User: The target is the UPF0260 protein EAZ99_13495 from Alphaproteobacteria: MVDHTRFWLTKPMEDMTEAEWESLCDGCGKCCTFTLENDDTGDLFRTRVACRLFDSAACGCSDYANRFATVPTCIRLTPATVPTLDFLPVSCAYRLVAAGCDLPDWHHLVSGDRETIHREGWSVRHQTISEAQLEEDGTDPEDYITRWRRPPLPPKPPRRTRAALKRPREKGI

The starting binder is a nanobody, numbered sequentially along its chain: EVQLVESGGGVVQPGGSLRLSCVASRIRFRFFIKAWYRQTPGNQRDWLATIFHGDVTEYADSVKGRFTVSRDNAKNTVYLQMNSLRPEDTALYYCRDMARNYWGQGTLVTVSS

Predicted complex (target, then binder):
Amino acid sequence: MVDHTRFWLTKPMEDMTEAEWESLCDGCGKCCTFTLENDDTGDLFRTRVACRLFDSAACGCSDYANRFATVPTCIRLTPATVPTLDFLPVSCAYRLVAAGCDLPDWHHLVSGDRETIHREGWSVRHQTISEAQLEEDGTDPEDYITRWRRPPLPPKPPRRTRAALKRPREKGI
Amino acid sequence: EVQLVESGGGVVQPGGSLRLSCVASRIRFRFFIKAWYRQTPGNQRDWLATIFHGDVTEYADSVKGRFTVSRDNAKNTVYLQMNSLRPEDTALYYCRDMARNYWGQGTLVTVSS
Repeated sequence: MVDHTRFWLTKPMEDMTEAEWESLCDGCGKCCTFTLENDDTGDLFRTRVACRLFDSAACGCSDYANRFATVPTCIRLTPATVPTLDFLPVSCAYRLVAAGCDLPDWHHLVSGDRETIHREGWSVRHQTISEAQLEEDGTDPEDYITRWRRPPLPPKPPRRTRAALKRPREKGI
Repeated sequence: EVQLVESGGGVVQPGGSLRLSCVASRIRFRFFIKAWYRQTPGNQRDWLATIFHGDVTEYADSVKGRFTVSRDNAKNTVYLQMNSLRPEDTALYYCRDMARNYWGQGTLVTVSS
């Protein structure tokens, strides 16, 4: 059950239940897409290329429960690791909560509607190409560099409830 | 064209150490996730370790505490430091750029008395 008292503002991440933790994911799909690093500058470039398990229409993993068996390199989001993952989108709910921020109005825990993120164009729904398709076509990820639209984000909370968070440099978003 | 060349393999006694290197040809773009795998004849490649942007690392249980992945971006090199080696670590070791689906020839590690 979603807690209408906004548990993400009051409960430390490490104290969240599994259900609370999993409910934070906004379903944007961006962490399932490939990110490239420019060799000369170190700048990050997002792409439309997605993990072979990613379903572009559903905008989610087709085998979430077993994803690590199939894709052992999948990103692991835990309370301990999230503050160090500076490549996560600035809009990622885990990153926002780690920084002590509220969730944005389009987030399903605020809006009550899991479709809002897709309807407003903040997710990668219908905008990805599978890495399996690249293999079949013989094309490179560089051909699919893109800029993901940056959604409106909530203001930061008072200093005592906010952790400092390094902002990544993002290109192609 | 991107090529990944593994090196540093060899013959070592149980309890010994080796450091493997993976050098990428200079490329305009590289995937920010690199991984090490190993393979014995007739088996699938087993995932061992991943290094993400910002040097965040993950390890398979079979090697956690004994193997360490690191990188030196100035040299376009990823390392696998292998300590406390066991006979079951004998395998062909590969590195992989996770944005590109190809495998090099690997580097052979043999752990025997």

Where on the target is the site?

Advisor: It covers the target's strands at T35–N38 and around L44, the loops around P72–R76 and L85–F87, and the stretch from E131 to I145. All structures and binding outcomes here come from computed predictions of the interface, not from measurement. The starting nanobody has no reliable modelled position on the target. Each mutant is compared with the parent, meaning the best design so far.

User: If the R100→Y mutant were built, would it beat the parent at binding the target?

Advisor: Probably not; it is predicted to fall short. This CDR3 change trades a flexible positive side chain for a neutral aromatic one. The site is rich in acidic residues, so losing the charge may matter, but neither design is placed reliably enough for contacts to explain the result.

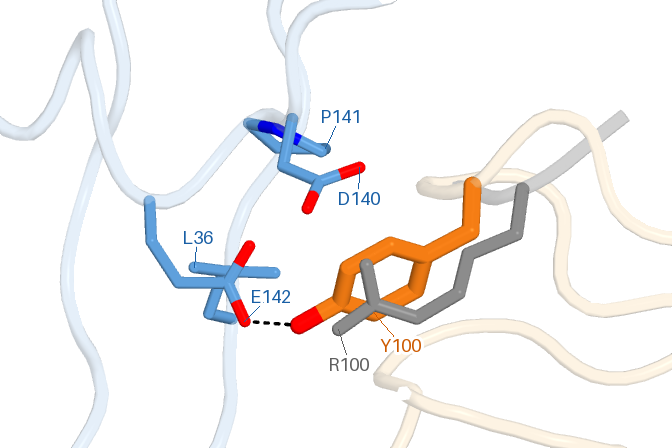
R100→Y, with the old side chain in gray, the new one in orange, and target residues L36, D140, P141 and E142 in blue. These views use one predicted model apiece and draw its polar contacts as dashes; a bond that most other predictions lack is treated as absent in the text.

User: Could A99→M, also in CDR3, give the binder a tighter hold?

Advisor: No, the predicted hold stays similar. The longer, hydrophobic methionine lies against target F34 and V49, whereas the parent has no dependable pose to compare. That packing brings no clear gain, so A99 stays.

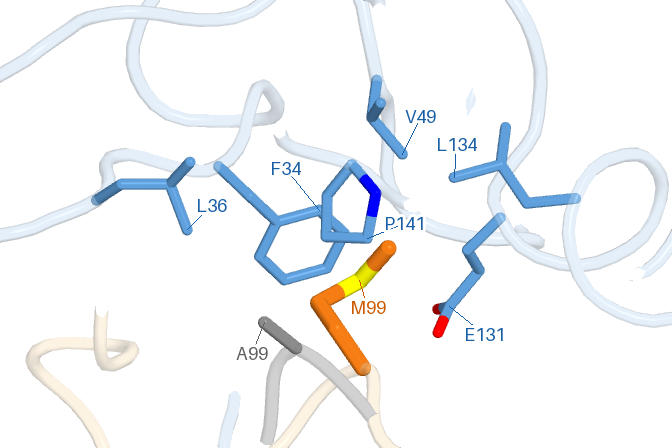
A99→M with target F34, L36, V49 and P141.

User: How does F32→V, in CDR1, affect the bound state?

Advisor: The modelled bound state is greatly stabilised. With phenylalanine the binder's placement is uncertain. With valine, the backbone at position 32 hydrogen-bonds to the backbone of target T35, and the side chain rests against T35 and F87. Valine is compact and favors an extended backbone, so it plausibly lets CDR1 lie close along the target's strand. This mutant becomes the parent.

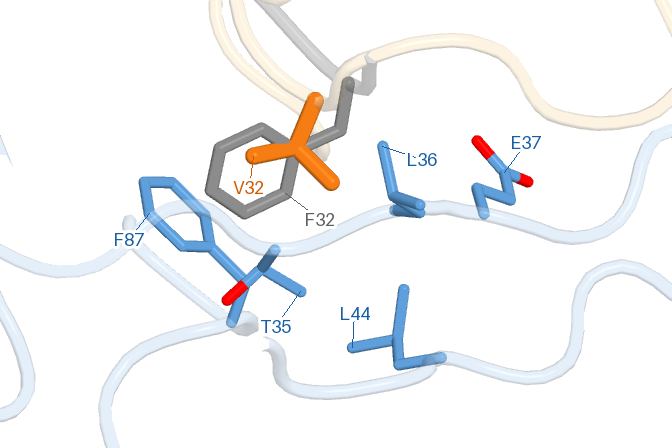
F32→V with target T35, L36, E37 and F87.

User: Is the H53→Y mutant worse at binding than this parent?

Advisor: Yes, it is predicted to be far worse. In CDR2, H53 sits against target E37, L44 and F87 and hydrogen-bonds to D86. With tyrosine, the binder no longer settles into a reliable pose. A larger, rigid ring that cannot take a positive charge may be a poor match for a spot flanked by acids.

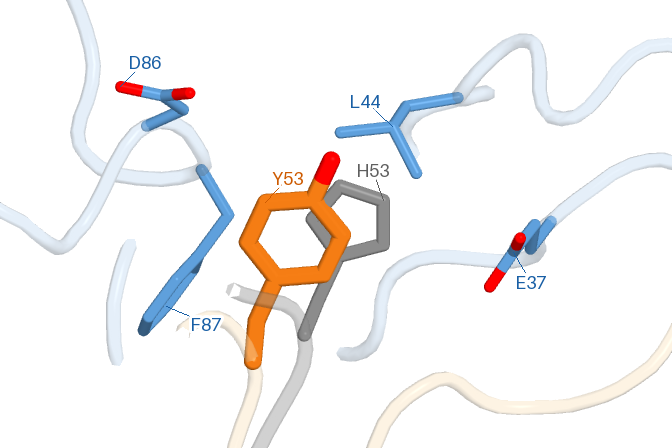
H53→Y with target E37, L44, D86 and F87.

User: Does G54→H, next door, improve affinity?

Advisor: No, predicted affinity drops sharply. G54 only grazes target T84 and D86. Histidine adds a hydrogen bond to D86, and binder R100 gains contact with target P141, but binder F52 loses target L85 and binder V56 loses both T84 and L85. The added side chain seems to lift CDR2 off this target loop, at a cost the new bond cannot repay.

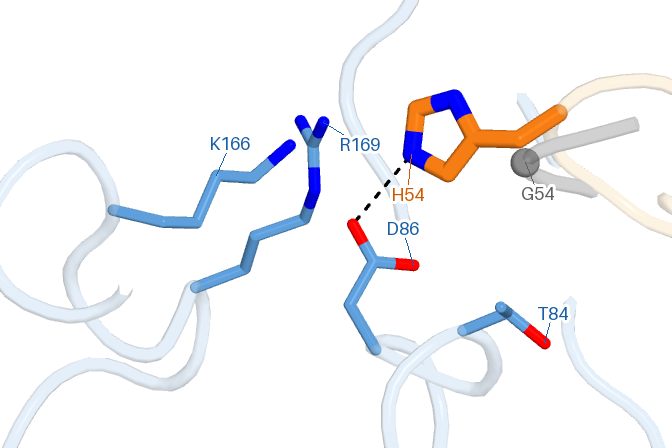
G54→H with target T84, D86, K166 and R169.

User: Suppose G54→S is introduced. Is binding predicted to drop?

Advisor: Yes, it is predicted to drop, though less than with histidine. Where glycine makes only a light touch, serine hydrogen-bonds to the backbone of target T84, and binder N101 gains a bond to target E135. These gains don't explain the decline. Since both replacements fare worse, the loop may need glycine's small size or backbone freedom.

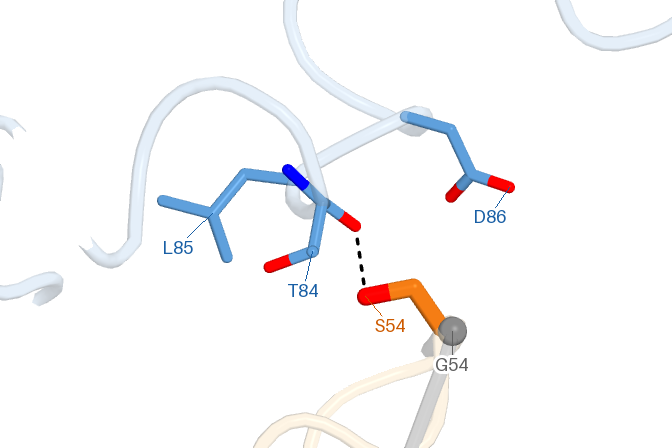
G54→S with target T84, L85 and D86.

User: Would a V32→W mutant outdo the parent?

Advisor: Probably not; it is expected to fall far short. Valine's backbone pairing with target T35 and its packing against T35 and F87 give way to an uncertain pose. Phenylalanine and tryptophan both leave the binder poorly placed, which suggests there is too little room for an aromatic ring when the backbones pair.

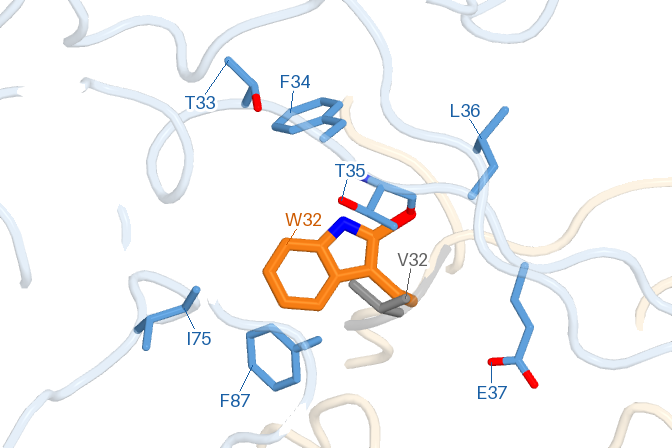
V32→W with target F34, T35, E37, I75 and F87.

User: Could I27→Y, in CDR1, tighten the grip on the target?

Advisor: No, the predicted grip is much the same. Either side chain just brushes target D39, so this position appears peripheral. Binder R71 loses its salt bridge to target E37, and binder N76 its hydrogen bond to D39, with little overall effect. I27 stays.

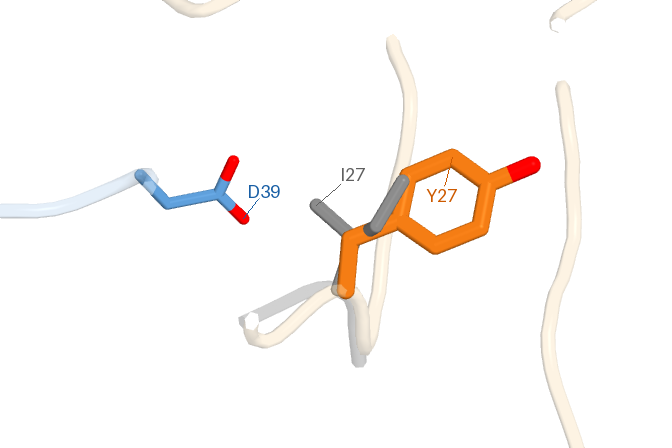
I27→Y with target D39.

User: What does T50→H, in CDR2, do to the bound state?

Advisor: The bound state is predicted to be destabilised. Threonine and histidine both lie against target T73, and the mutant also brings binder I33 against that residue. The contacts offer no clear cause, though the bulkier ring may fit less comfortably here.

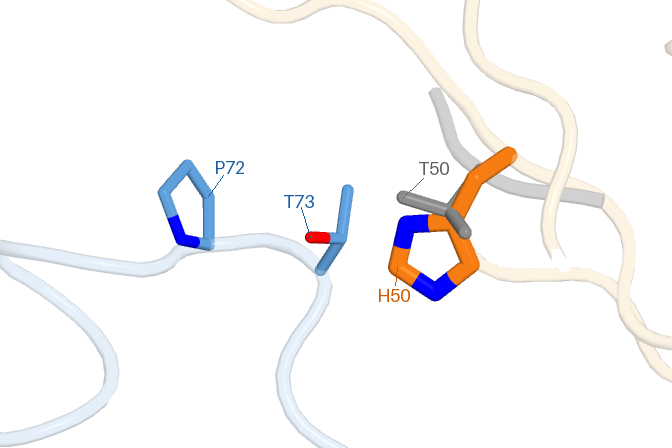
T50→H with target P72 and T73.

User: Does the H53→R mutant bind less well than the parent?

Advisor: No, it is predicted to bind better. Arginine keeps histidine's packing on target L44 and F87, forms salt bridges with E37 and D86, and hydrogen-bonds to the backbone of G42. Its long stem can lie along the hydrophobic residues while its charged tip reaches the acids, which likely outweighs binder V56 losing touch with target T84. R53 joins V32 in the parent.

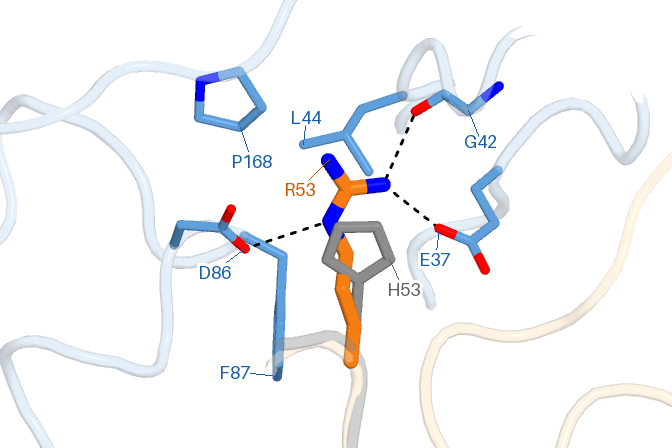
H53→R with target E37, G42, L44, D86 and F87.

User: Can you tell me whether F31→N, in CDR1, raises affinity?

Advisor: Yes, predicted affinity improves. Phenylalanine touches target F34, T35 and L36, while asparagine keeps only L36. However, binder I33 and M98 now pack against target F34, and binder R96 forms a salt bridge with target E135, although binder N76 loses its bond to target D39. Removing the ring may let neighboring residues close in around F34. N31 is carried forward into the parent.

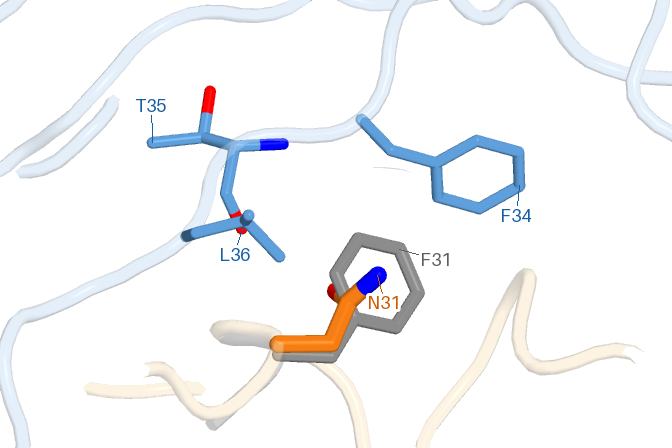
F31→N with target F34, T35 and L36.

User: With I33→Q in the same loop, is binding expected to fall?

Advisor: Yes, it is expected to fall. Isoleucine rests on target F34, whereas polar glutamine merely skims T73. Binder T50 loses target T73, binder A99 loses target F34, and the bridge from binder R96 to target E135 goes. New links from binder N76 to target D39 and binder R100 to target D140 don't compensate. Hydrophobic cover for F34 appears to be worth more.

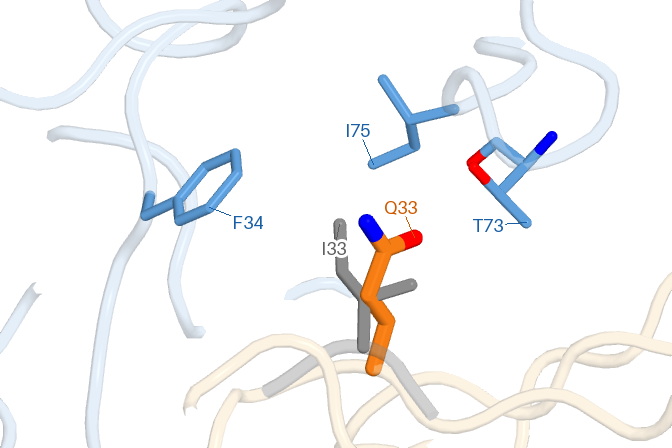
I33→Q with target F34, T73 and I75.

User: If F52→Y were made in the binder's CDR2, would it beat the parent?

Advisor: Probably not; they are predicted to be even. Phenylalanine nestles among target I75, L85 and F87. Tyrosine keeps I75 and F87 and hydrogen-bonds to the backbone of T73 and C74, but gives up L85. Binder I33 also leaves target F34, and binder R96 parts from target E135. Gains and losses seem to cancel, and F52 stays.

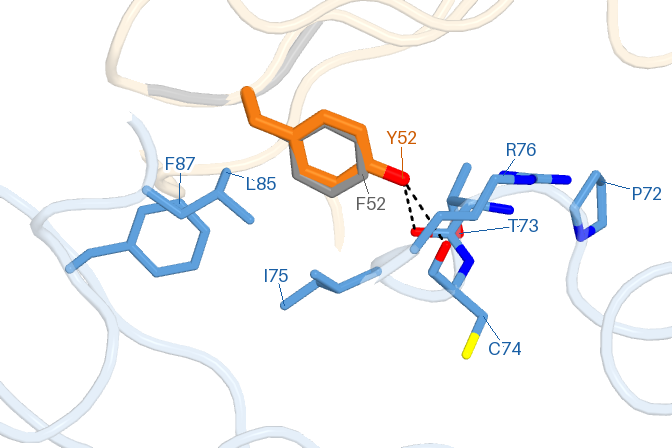
F52→Y with target T73, C74, I75, L85 and F87.

User: Could R53→H give a tighter hold now that N31 is present?

Advisor: No, the modelled hold is looser. Histidine packs on target E37, L44 and F87 and hydrogen-bonds to D86, but lacks arginine's salt bridges, its bond to G42 and its contact with P168. Binder V56 regains target T84, while in CDR1, R30, N31 and I33 lose contacts with target D39, L36 and F34, respectively. Arginine is thus favored with either residue at position 31.

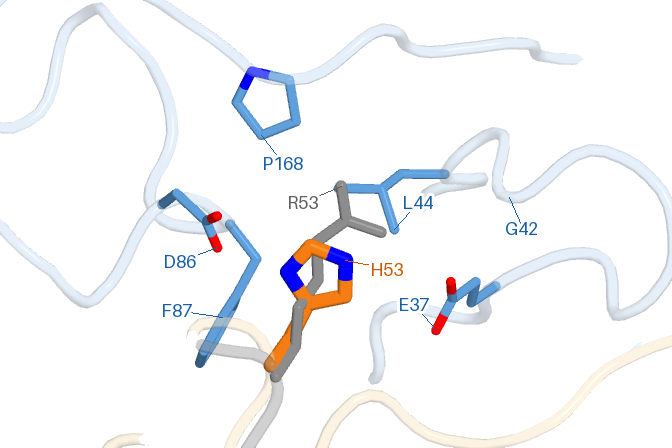
R53→H with target E37, G42, L44, D86, F87 and P168.

User: How would you describe the effect of I33→L on the bound state?

Advisor: It is destabilised in the prediction. Like glutamine, leucine gives up target F34 and scarcely reaches T73. Binder N31, T50 and R71 also lose their links to target L36, T73 and E37, respectively. Leucine is about as hydrophobic as isoleucine, so shape probably matters too: isoleucine branches right beside the backbone, and neither replacement does.

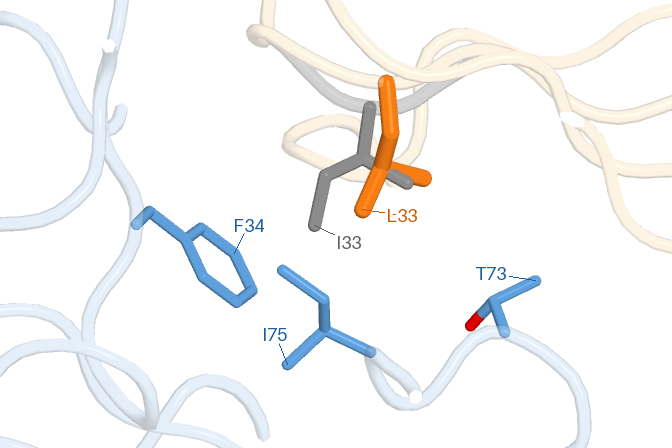
I33→L with target F34, T73 and I75.

User: Is the R28→H mutant, in CDR1, a weaker binder than the parent?

Advisor: No, their predicted binding is comparable. Both residues hydrogen-bond through their backbone to the backbone of target D39, which probably explains why the side chain matters little. Binder N76 regains its bond to D39 without clear benefit, so R28 stays.

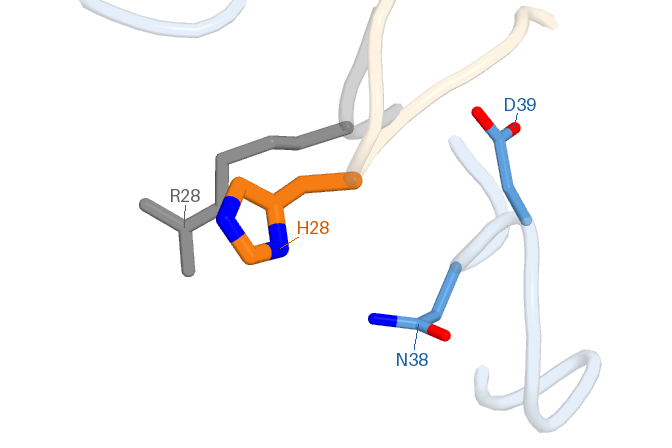
R28→H with target N38 and D39.

User: Does its neighbor's change, F29→M, improve affinity?

Advisor: No, computed affinity is steady. Phenylalanine sits among target L36, N38, F45, E142 and I145, and methionine keeps all but N38. Binder R30 loses its packing and salt bridge with target E37 and its bond to D39, while binder V32 and K34 pick up contacts with E37. A flexible hydrophobic chain apparently fills this space about as well as a ring. F29 stays.

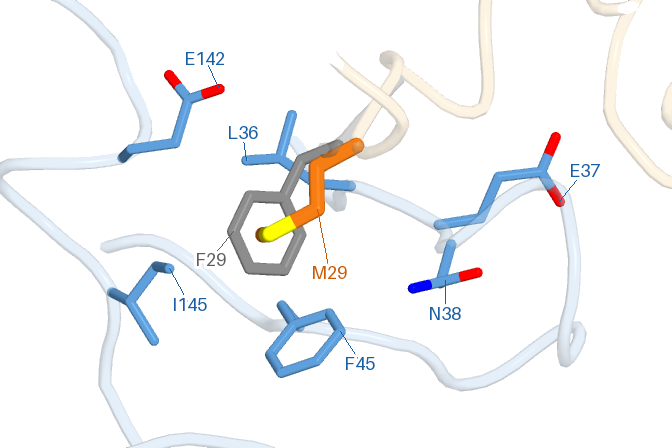
F29→M with target L36, N38, F45, E142 and I145.

User: Suppose the binder takes F52→R. Is binding predicted to drop?

Advisor: Yes, a drop is predicted. Like tyrosine, arginine bonds to the backbone of target T73 and C74 and keeps I75 and F87 but not L85. Binder I33 loses target F34, and binder V56 loses target T81. Since tyrosine holds level with similar contacts, the cost may come from replacing an aromatic ring with a charge in hydrophobic surroundings.

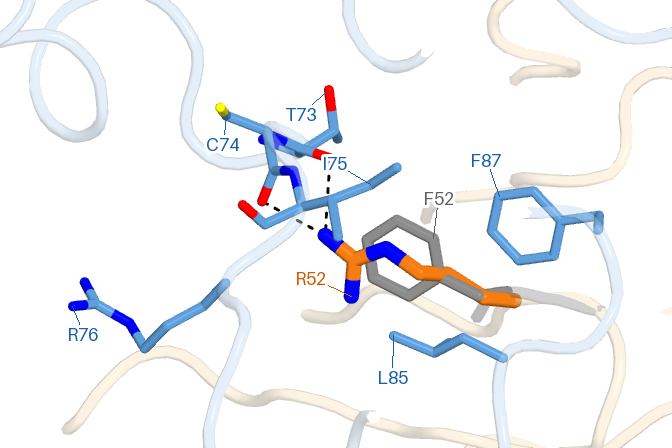
F52→R with target T73, C74, I75, L85 and F87.

User: Which design is best overall?

Advisor: It carries F31→N/F32→V/H53→R, and is predicted to bind far better than the start, with a confidently modelled interface: EVQLVESGGGVVQPGGSLRLSCVASRIRFRNVIKAWYRQTPGNQRDWLATIFRGDVTEYADSVKGRFTVSRDNAKNTVYLQMNSLRPEDTALYYCRDMARNYWGQGTLVTVSS

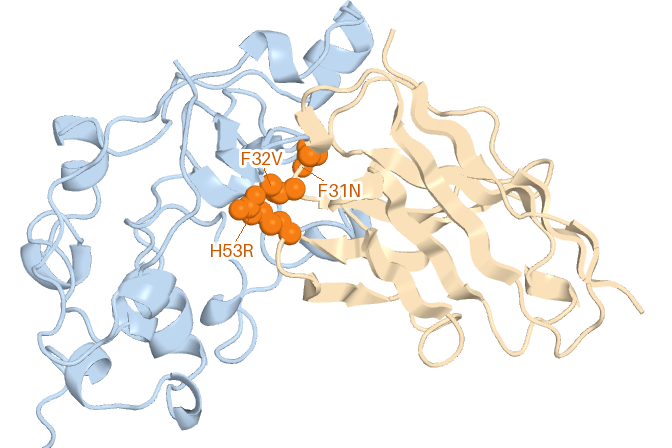
The whole final complex, with the target in pale blue, the binder in pale orange and the side chains that differ from the start as orange spheres.

User: What does this target want from a binder?

Advisor: The predictions favor a CDR1 that runs along the target's strand, with binder positions 28, 30 and 32 pairing backbone to backbone with target D39, E37 and T35. They favor a hydrophobic side chain at 29, asparagine over phenylalanine at 31, compact valine at 32, and isoleucine at 33 against target F34. Positions 27 and 28 tolerate the changes tried.

In CDR2, they favor threonine at 50, an aromatic ring at 52 against target I75 and F87, arginine at 53 between target E37 and D86, and glycine at 54. Modelled salt bridges from binder E58, R71, R96 and R100 to target R76, E37, E135 and E142, respectively, add to the interface, while binder M98 and A99 help cover target F34.

The predictions argue against aromatic bulk at 32, leucine or glutamine at 33, histidine at 50, a positive charge at 52, tyrosine at 53 and added side chains at 54. In these models, an extra hydrogen bond often brings no gain, especially when nearby packing is lost.